# Nanobody substitutions at the surface of a FeoA-like domain

The target was a ferrous iron transporter FeoA-like domain-containing protein from Clostridium: MTIYNMKVGQTGTVRDIIGDPRLAKRLKALGCVKGTQVKIKLVAPLGDPILISFRGFDLAIRKNDAKNIYLNV

The starting binder was a nanobody (VHH): QVQLQESGGGLVQAGGSLRLSCAASGRTSNISSMAWFRQTPGKEREFVAAINWSSGITLYADSVKGRLTISRGNAKNTVSLQMNVLKPDDTAVYYCAARVTTSTSASVYWGQGTQVTVSS

Modelled complex:
């Protein structure tokens, strides 16, 4: 299940980050790697930006990035 | 089926303030977030700010951080946008949007817009 398909308030753990290597590199630098717990805090009405939270960080992501982040829920 | 009505737009001098309001009516129980977008002629609507309807968590576009504040309004089912230190570049039609979610779907509803004009 990707972050894009999740509902606000849902939590999951990172299974895989695919597609854009810059996205994976940025998330890794913030401590968001396989096994990291992520929570969906806000989805703006058009489906992005999406506010996610992990390891004490809040991060806004766009729908295309959200479609590339897979979680185990 | 949610209806949205914006108010509070107008003409203001640069450096001034305005407060926009948006009232939601109809079947509002499944609203999950509300947001403001803005649009100038010939451009696509630009995200401004959003608020999680139940938690109150907010998110802002970088271009408006520190000047614009989204909040739940005083009246039931309203959202406000406090606009401070306004610049001519803030001139646009401001639209309220609501996301309504169910277990299986999400829908977006839009207001008709309110004009904000910032003169130099």
């Amino acid at each position: 299940m990707t972050i894009y398909n999740m509902k606000v308030g849902q939590t999951g753990t990172v299974r895989d980050i695919i597609g854009d290597p810059r996205l994976a590199k940025r998330l890794k630098a913030l401590g968001c790697v396989k096994g990291t717990q992520v929570k969906i805090k806000l989805v703006a009405p058009l489906g992005d930006p999406i506010l996610i939270s992990f390891r004490g960080f809040d991060l806004a992501i766009r729908k295309n990035d959200a479609k590339n982040i897979y979680l185990n829920v | 089926q949610v209806q949205l009505q914006e108010s509070g737009g107008g003409l203001v001098q640069a450096g001034g303030s305005l407060r926009l309001s948006c009232a939601a009516s109809g079947r509002t129980s499944n609203i999950s977030s509300m947001a403001w977008f803005r649009q100038t002629p010939g451009k696509e609507r630009e995200f401004v700010a959003a608020i999680n309807w139940s938690s109150g968590i907010t998110l802002y576009a970088d271009s408006v951080k520190g000047r614009l504040t989204i909040s739940r309004g005083n009246a039931k089912n309203t959202v406000s946008l406090q606009m401070n230190v306004l610049k001519p570049d803030d001139t646009a039609v401001y639209y309220c949007a609501a996301r309504v979610t169910t277990s299986t779907s999400a829908s977006v509803y839009w207001g008709q817009g309110t004009q904000v004009t910032v003169s130099s």

The site centered on target residues K41 to P49, where a strand led into a nonpolar loop tipped by P45 and L46. Target L51 and A60 extended the patch, and K7 lay on another loop. The binder, numbered sequentially rather than by an antibody scheme, met this surface with all three CDRs and with framework residues F37, F47 and W110.

All structures and changes in binding were computed, not measured. Each trial modified the best design so far, and its substitutions were carried forward only if they improved on it.

## Trial 1: R99W and V108F

R99W and V108F, both in CDR3, were predicted to destabilize the complex strongly. Binder R99 had rested against target V43 and P45 and hydrogen-bonded to the P45 backbone, while binder V108 lay against target P45 and L46. The variant could not be placed reliably, perhaps because rigid aromatic rings crowded this loop.

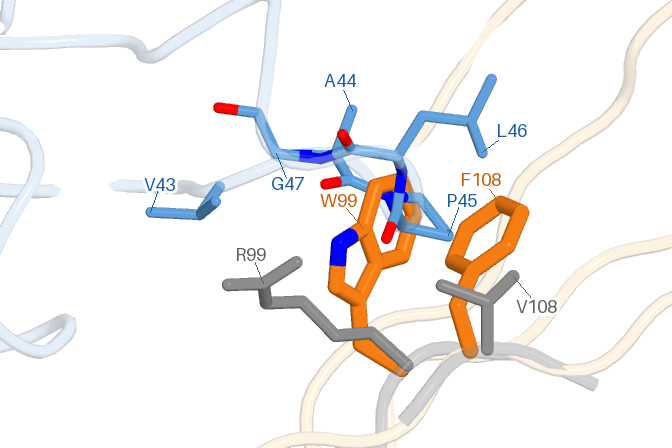
R99W and V108F laid onto the earlier pose near target V43 to G47, with old side chains gray, new ones orange and target residues blue. Only one of the repeated predictions is pictured each time, with dashes for its possible hydrogen bonds; the description keeps to bonds found in a majority of the models.

## Trial 2: N30S and S33N

The CDR1 pair N30S and S33N brought a large predicted destabilization. Binder position 30 made no lasting contact in either form, and N33 preserved serine's hydrogen bond to the target V43 backbone. Nearby contacts shifted, however: binder A50, N52 and V108 lost target A44, L42 and L46, respectively, while binder F37 gained target P45 and binder L59 gained target L42. The longer asparagine may have disturbed the fit.

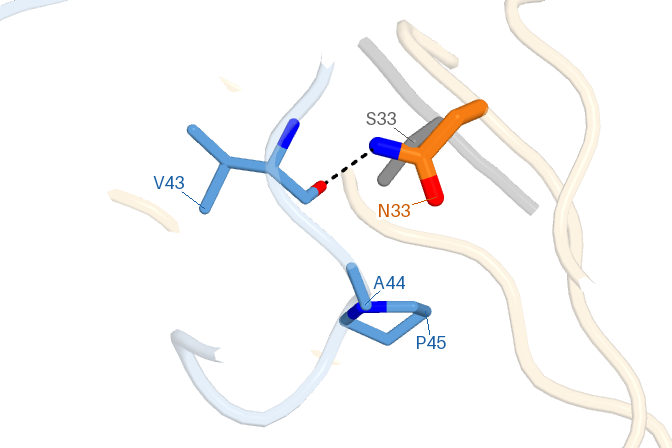
S33N beside target V43, A44 and P45.

## Trial 3: I51F, T102Q and V108P

Combining I51F in CDR2 with T102Q and V108P in CDR3 was predicted to destabilize the complex. Binder position 51 only grazed target L42, before and after. Binder Q102 leaned against target K7 in place of the earlier backbone hydrogen bond, and P108 retained valine's contacts with target P45 and L46. These modest changes offered no clear explanation.

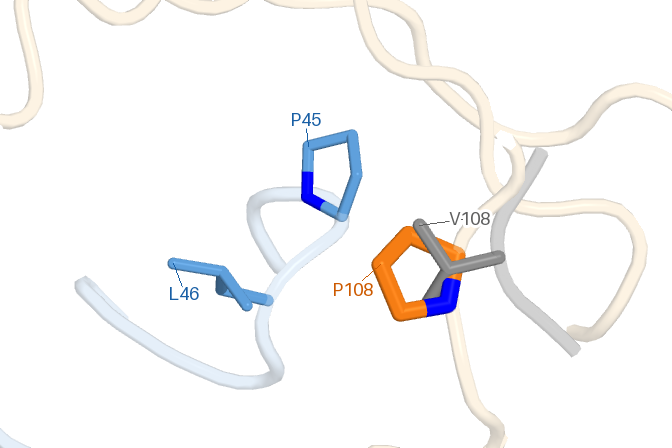
V108P beside target P45 and L46.

## Trial 4: T102I and V108D

T102I and V108D in CDR3 were predicted to stabilize the complex, and the variant became the best design so far. Binder D108 stayed against target P45 but traded nonpolar contact with L46 for a hydrogen bond to its backbone. A carboxylate can accept such a bond from an exposed amide, which could explain how aspartate suited a hydrophobic loop.

Binder I102 gave up the hydrogen bond to target K7. Elsewhere, binder F37 gained contact with target P45, A50 lost target A44, and R99 lost its bond to the target P45 backbone. Neither substitution could be credited alone.

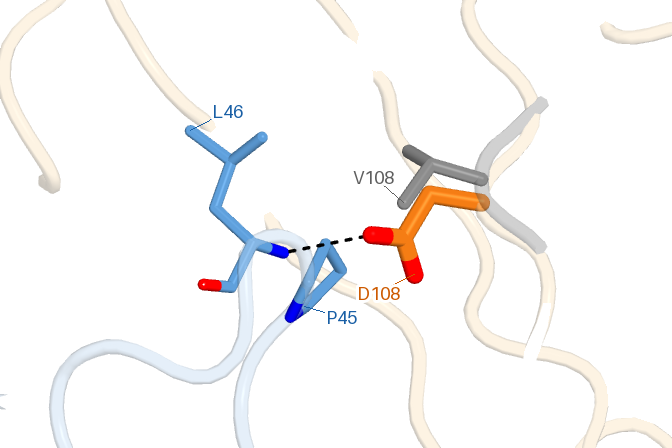
V108D beside target P45 and L46.

## Trial 5: A50F, T101Y and D108V

With A50F in CDR2 and T101Y and D108V in CDR3, predicted stability fell sharply, and the binding arrangement became uncertain. Binder A50 had sat against target L42, possibly with little room for a ring, whereas binder T101 had only brushed target K7. Restoring valine also removed the group that bonded to the target L46 backbone.

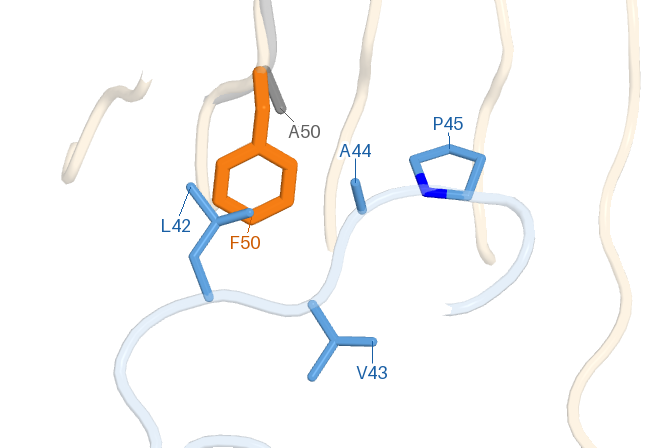
A50F laid onto the earlier pose near target L42 to P45.

## Trial 6: S33F and D108T

S33F in CDR1 and D108T in CDR3 were predicted to destabilize the complex greatly. The nanobody adopted a different pose, with its F33 against target P49, L51 and A60 and its T108 just reaching target L42. The bonds from these positions to the target V43 and L46 backbones were gone, and the new hydrophobic contacts apparently did not compensate.

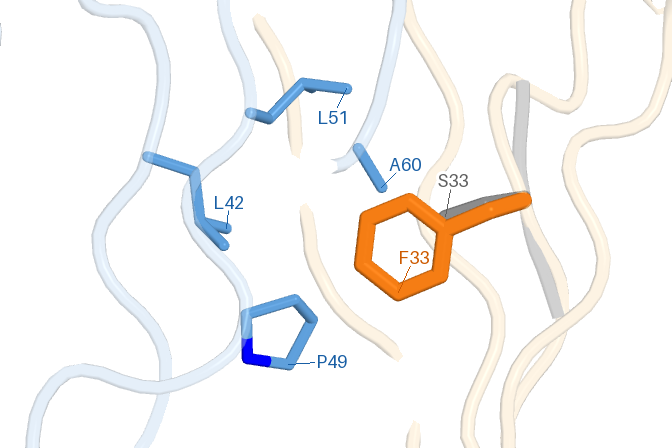
S33F near target L42, P49, L51 and A60, with the old binder laid onto the new pose.

## Trial 7: A98H and D108P

A large predicted destabilization followed A98H and D108P in CDR3. Binder position 98 remained marginal to target P45. Binder P108 contacted target P45 and L46, but its side chain could not reproduce aspartate's hydrogen bond. That loss may have contributed, as might proline's restriction of the CDR3 backbone or histidine's bulk.

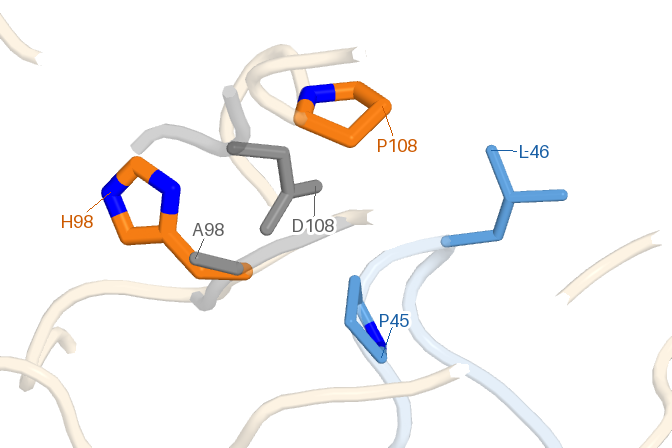
D108P and A98H near target P45 and L46.

## Trial 8: S33F and I57Y

Pairing S33F in CDR1 with I57Y in CDR2 was predicted to destabilize the complex severely, leaving no dependable pose. Phenylalanine lacked the hydroxyl that let binder S33 bond to the target V43 backbone. Binder I57 had lain along target K41, whose side chain is largely hydrocarbon. Since S33F had already accompanied a large loss, tyrosine's own effect remained unclear.

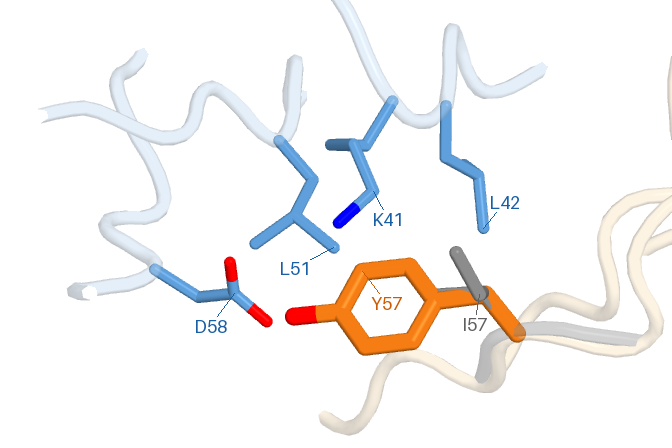
I57Y laid onto the earlier pose near target K41, L42, L51 and D58.

## Trial 9: A50L, I57D and R99V

A50L and I57D in CDR2, with R99V in CDR3, strongly destabilized the modelled complex, and its geometry was unresolved. Leucine added bulk where binder A50 met target L42. Aspartate offered an opposite charge to target K41 but removed isoleucine's nonpolar surface. Valine may have been too short to span target V43 and P45 as binder R99 had.

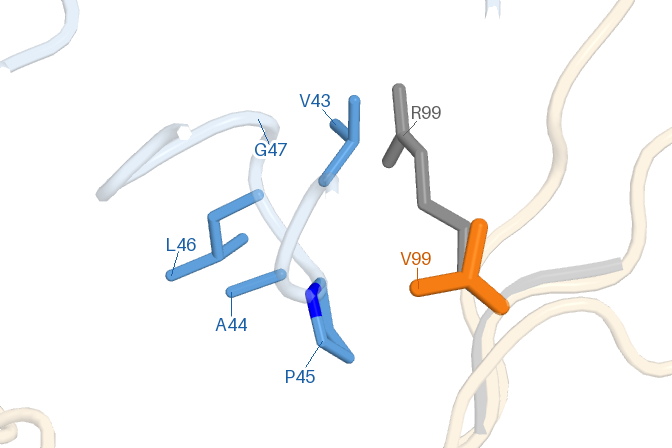
R99V laid onto the earlier pose near target V43 to G47.

## Trial 10: L59G and T104A

For L59G in CDR2 and T104A in CDR3, the prediction was a large destabilization, with no trustworthy placement. Binder L59 had covered target P49, L51 and A60, a hydrophobic patch that glycine had no side chain to fill. This seemed the likelier cause, since binder T104 had only skimmed target K7.

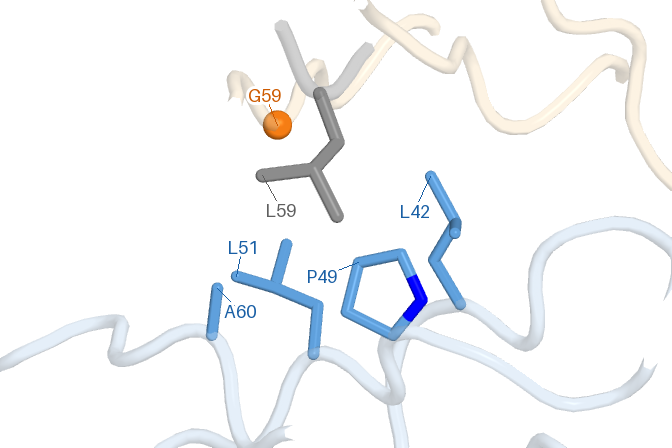
L59G near target L42, P49, L51 and A60.

## Trial 11: T58F and D108L

T58F in CDR2 together with D108L in CDR3 was predicted to destabilize the complex. Binder position 58 stayed on the fringe of target L42 and L51. Binder L108 nestled against target P45 and L46 without the backbone hydrogen bond, and the contacts of binder F37, A50 and R99 reverted to their starting pattern. This suggested that nonpolar contact was a poorer use of position 108.

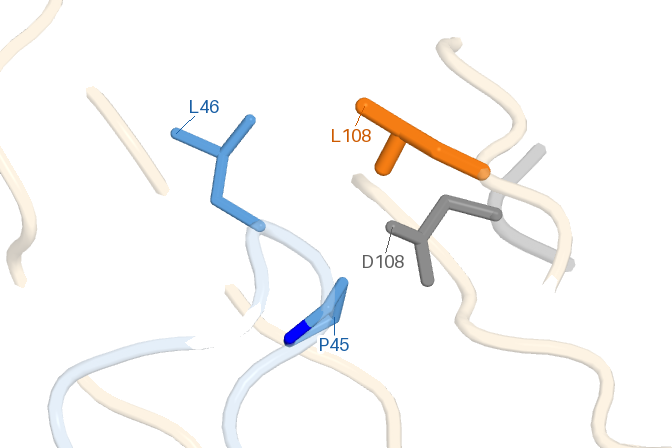
D108L beside target P45 and L46.

## Trial 12: S33T and A50I

S33T in CDR1 and A50I in CDR2 produced a steep predicted loss of stability, and no convincing pose emerged. Threonine kept a hydroxyl that might have bonded to the target V43 backbone as binder S33 had. Both replacements, however, introduced branching next to the binder's main chain, probably hard to accommodate so close to target L42 and V43.

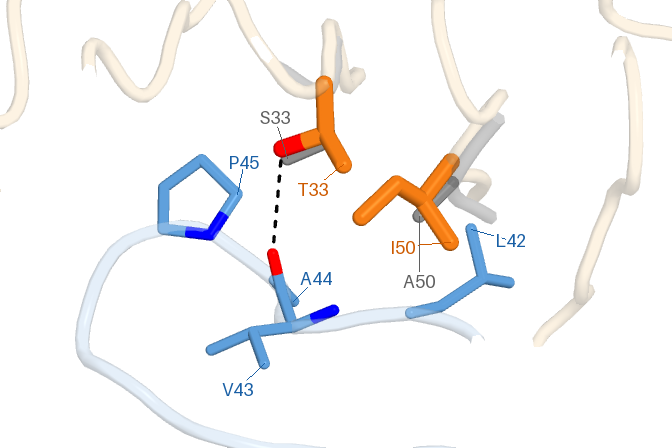
A50I and S33T near target L42 to P45.

## Trial 13: A35R and S103H

A35R in CDR1 and S103H in CDR3 were predicted to destabilize the complex heavily, with the binder's position left in doubt. Binder A35 had sat directly against target P45, where a long, charged arginine plausibly could not fit. Binder S103 had bonded to target K7 through the backbone, so histidine's effect was harder to infer.

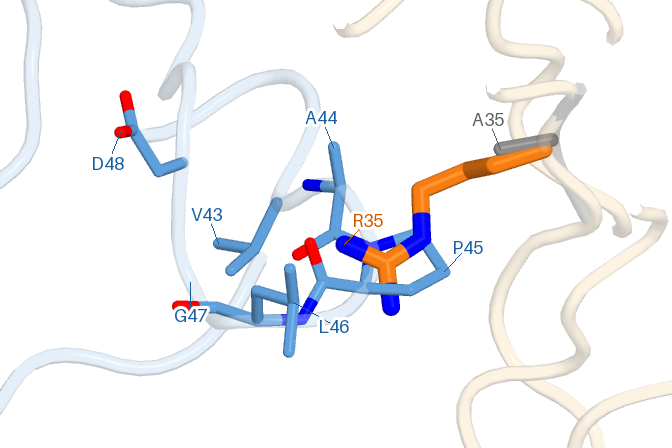
A35R laid onto the earlier pose near target V43 to D48.

## Trial 14: L59Q, A98N and D108R

L59Q in CDR2, with A98N and D108R in CDR3, gave a large predicted destabilization and an unreliable structure. Glutamine put a polar amide where binder L59 had covered target P49, L51 and A60. Arginine replaced the short, acidic partner of the target L46 backbone with a long, basic one. Either could have mattered, while binder A98 had scarcely reached target P45.

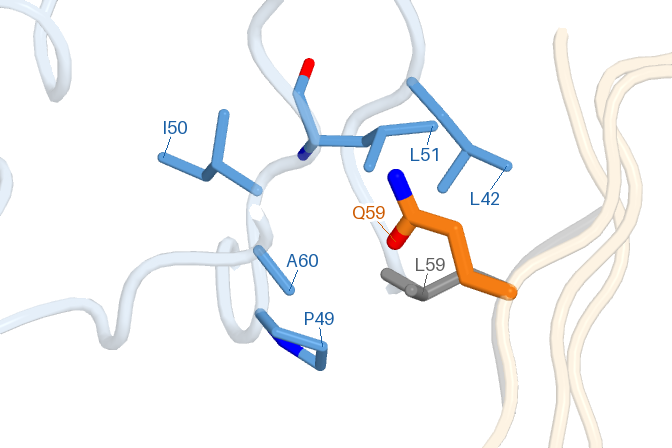
L59Q laid onto the earlier pose near target L42, P49, I50, L51 and A60.

## Trial 15: A97I and R99L

The CDR3 substitutions A97I and R99L were expected to destabilize the complex markedly, and the variant had no well-defined pose. Binder A97 and R99 had both contacted target P45, with R99 also reaching target V43. Isoleucine may have crowded the proline, while leucine lacked arginine's reach and polar tip.

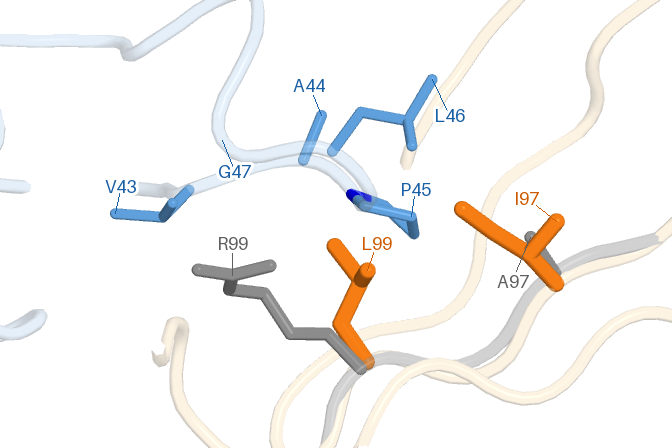
R99L and A97I laid onto the earlier pose near target V43 to G47.

## Trial 16: S32E, S54K and S103G

S32E in CDR1, S54K in CDR2 and S103G in CDR3 were predicted to stabilize the complex, and all were carried forward. Binder E32 reached target V8, where serine had made no persistent contact, presumably using its longer side chain. Binder position 54 still had no regular partner. Binder G103 kept the backbone hydrogen bond to target K7, showing that this bond needed no side chain at 103. The V8 contact was a plausible contributor, though no substitution was isolated.

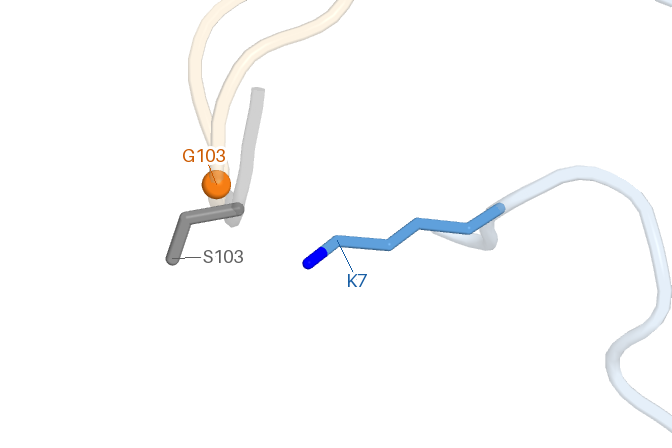
S103G beside target K7.

## Trial 17: V100T and S105R

V100T and S105R in CDR3 left predicted stability essentially unchanged and were not retained. Neither binder position engaged the target consistently before or after, which probably explained the tolerance of an added hydroxyl and charge.

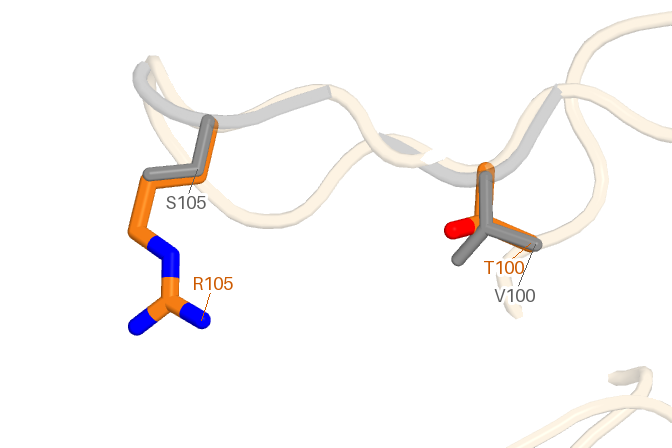
V100T and S105R, with no target residue close enough to be drawn.

## Trial 18: A98P, T104Y and D108S

A98P, T104Y and D108S, all in CDR3, were predicted to destabilize the complex. Binder Y104 turned a glancing contact with target K7 into a fuller one and hydrogen-bonded to target Q10, while binder R99 gained bonds to the target A44 and P45 backbones. Binder S108, however, lost the bond to target L46 and largely withdrew from that loop. Binder P98 remained peripheral to target P45 but may have constrained CDR3. The added hydrogen bonds apparently did not offset these changes.

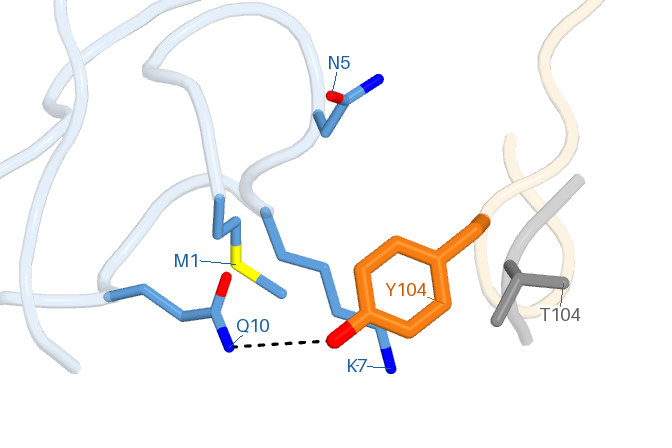
T104Y near target M1, N5, K7 and Q10.

## The final design

The best design overall came from trial 16 and carried S32E, S54K, T102I, S103G and V108D: QVQLQESGGGLVQAGGSLRLSCAASGRTSNIESMAWFRQTPGKEREFVAAINWKSGITLYADSVKGRLTISRGNAKNTVSLQMNVLKPDDTAVYYCAARVTIGTSASDYWGQGTQVTVSS

Its complex was predicted to be far more stable than the starting one, with a confidently modelled interface.

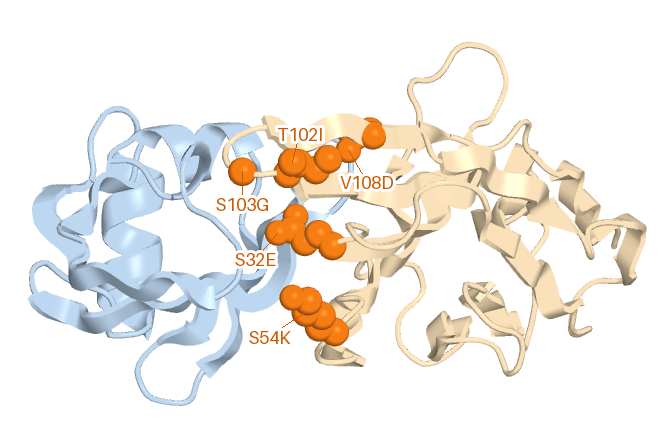
The final complex, with the target pale blue, the binder pale orange and side chains that differ from the start as orange spheres.

## What the predictions favored

The predictions favored a close nonpolar fit around target P45 and L46, formed by small binder residues A35 and A97, aromatic F37 and W110, and the long side chain of R99. Along the neighboring surface, they favored small A50 against target L42, hydrophobic I57 against target K41, F47 against target A44 and P49, and L59 over target P49, L51 and A60.

Short polar binder side chains suited the target's backbone: S33 at V43, N52 at K41 and D108 at L46. At the edge, binder E32 reached target V8, and G103 held target K7 through the backbone.

Because substitutions came in groups, the preferences at individual positions remained inferences. The predictions argued against enlarging binder positions 33, 35, 50 or 97, removing the hydrophobic side chain at 59, or replacing R99 or D108, even with a nonpolar residue that seemed to match the target.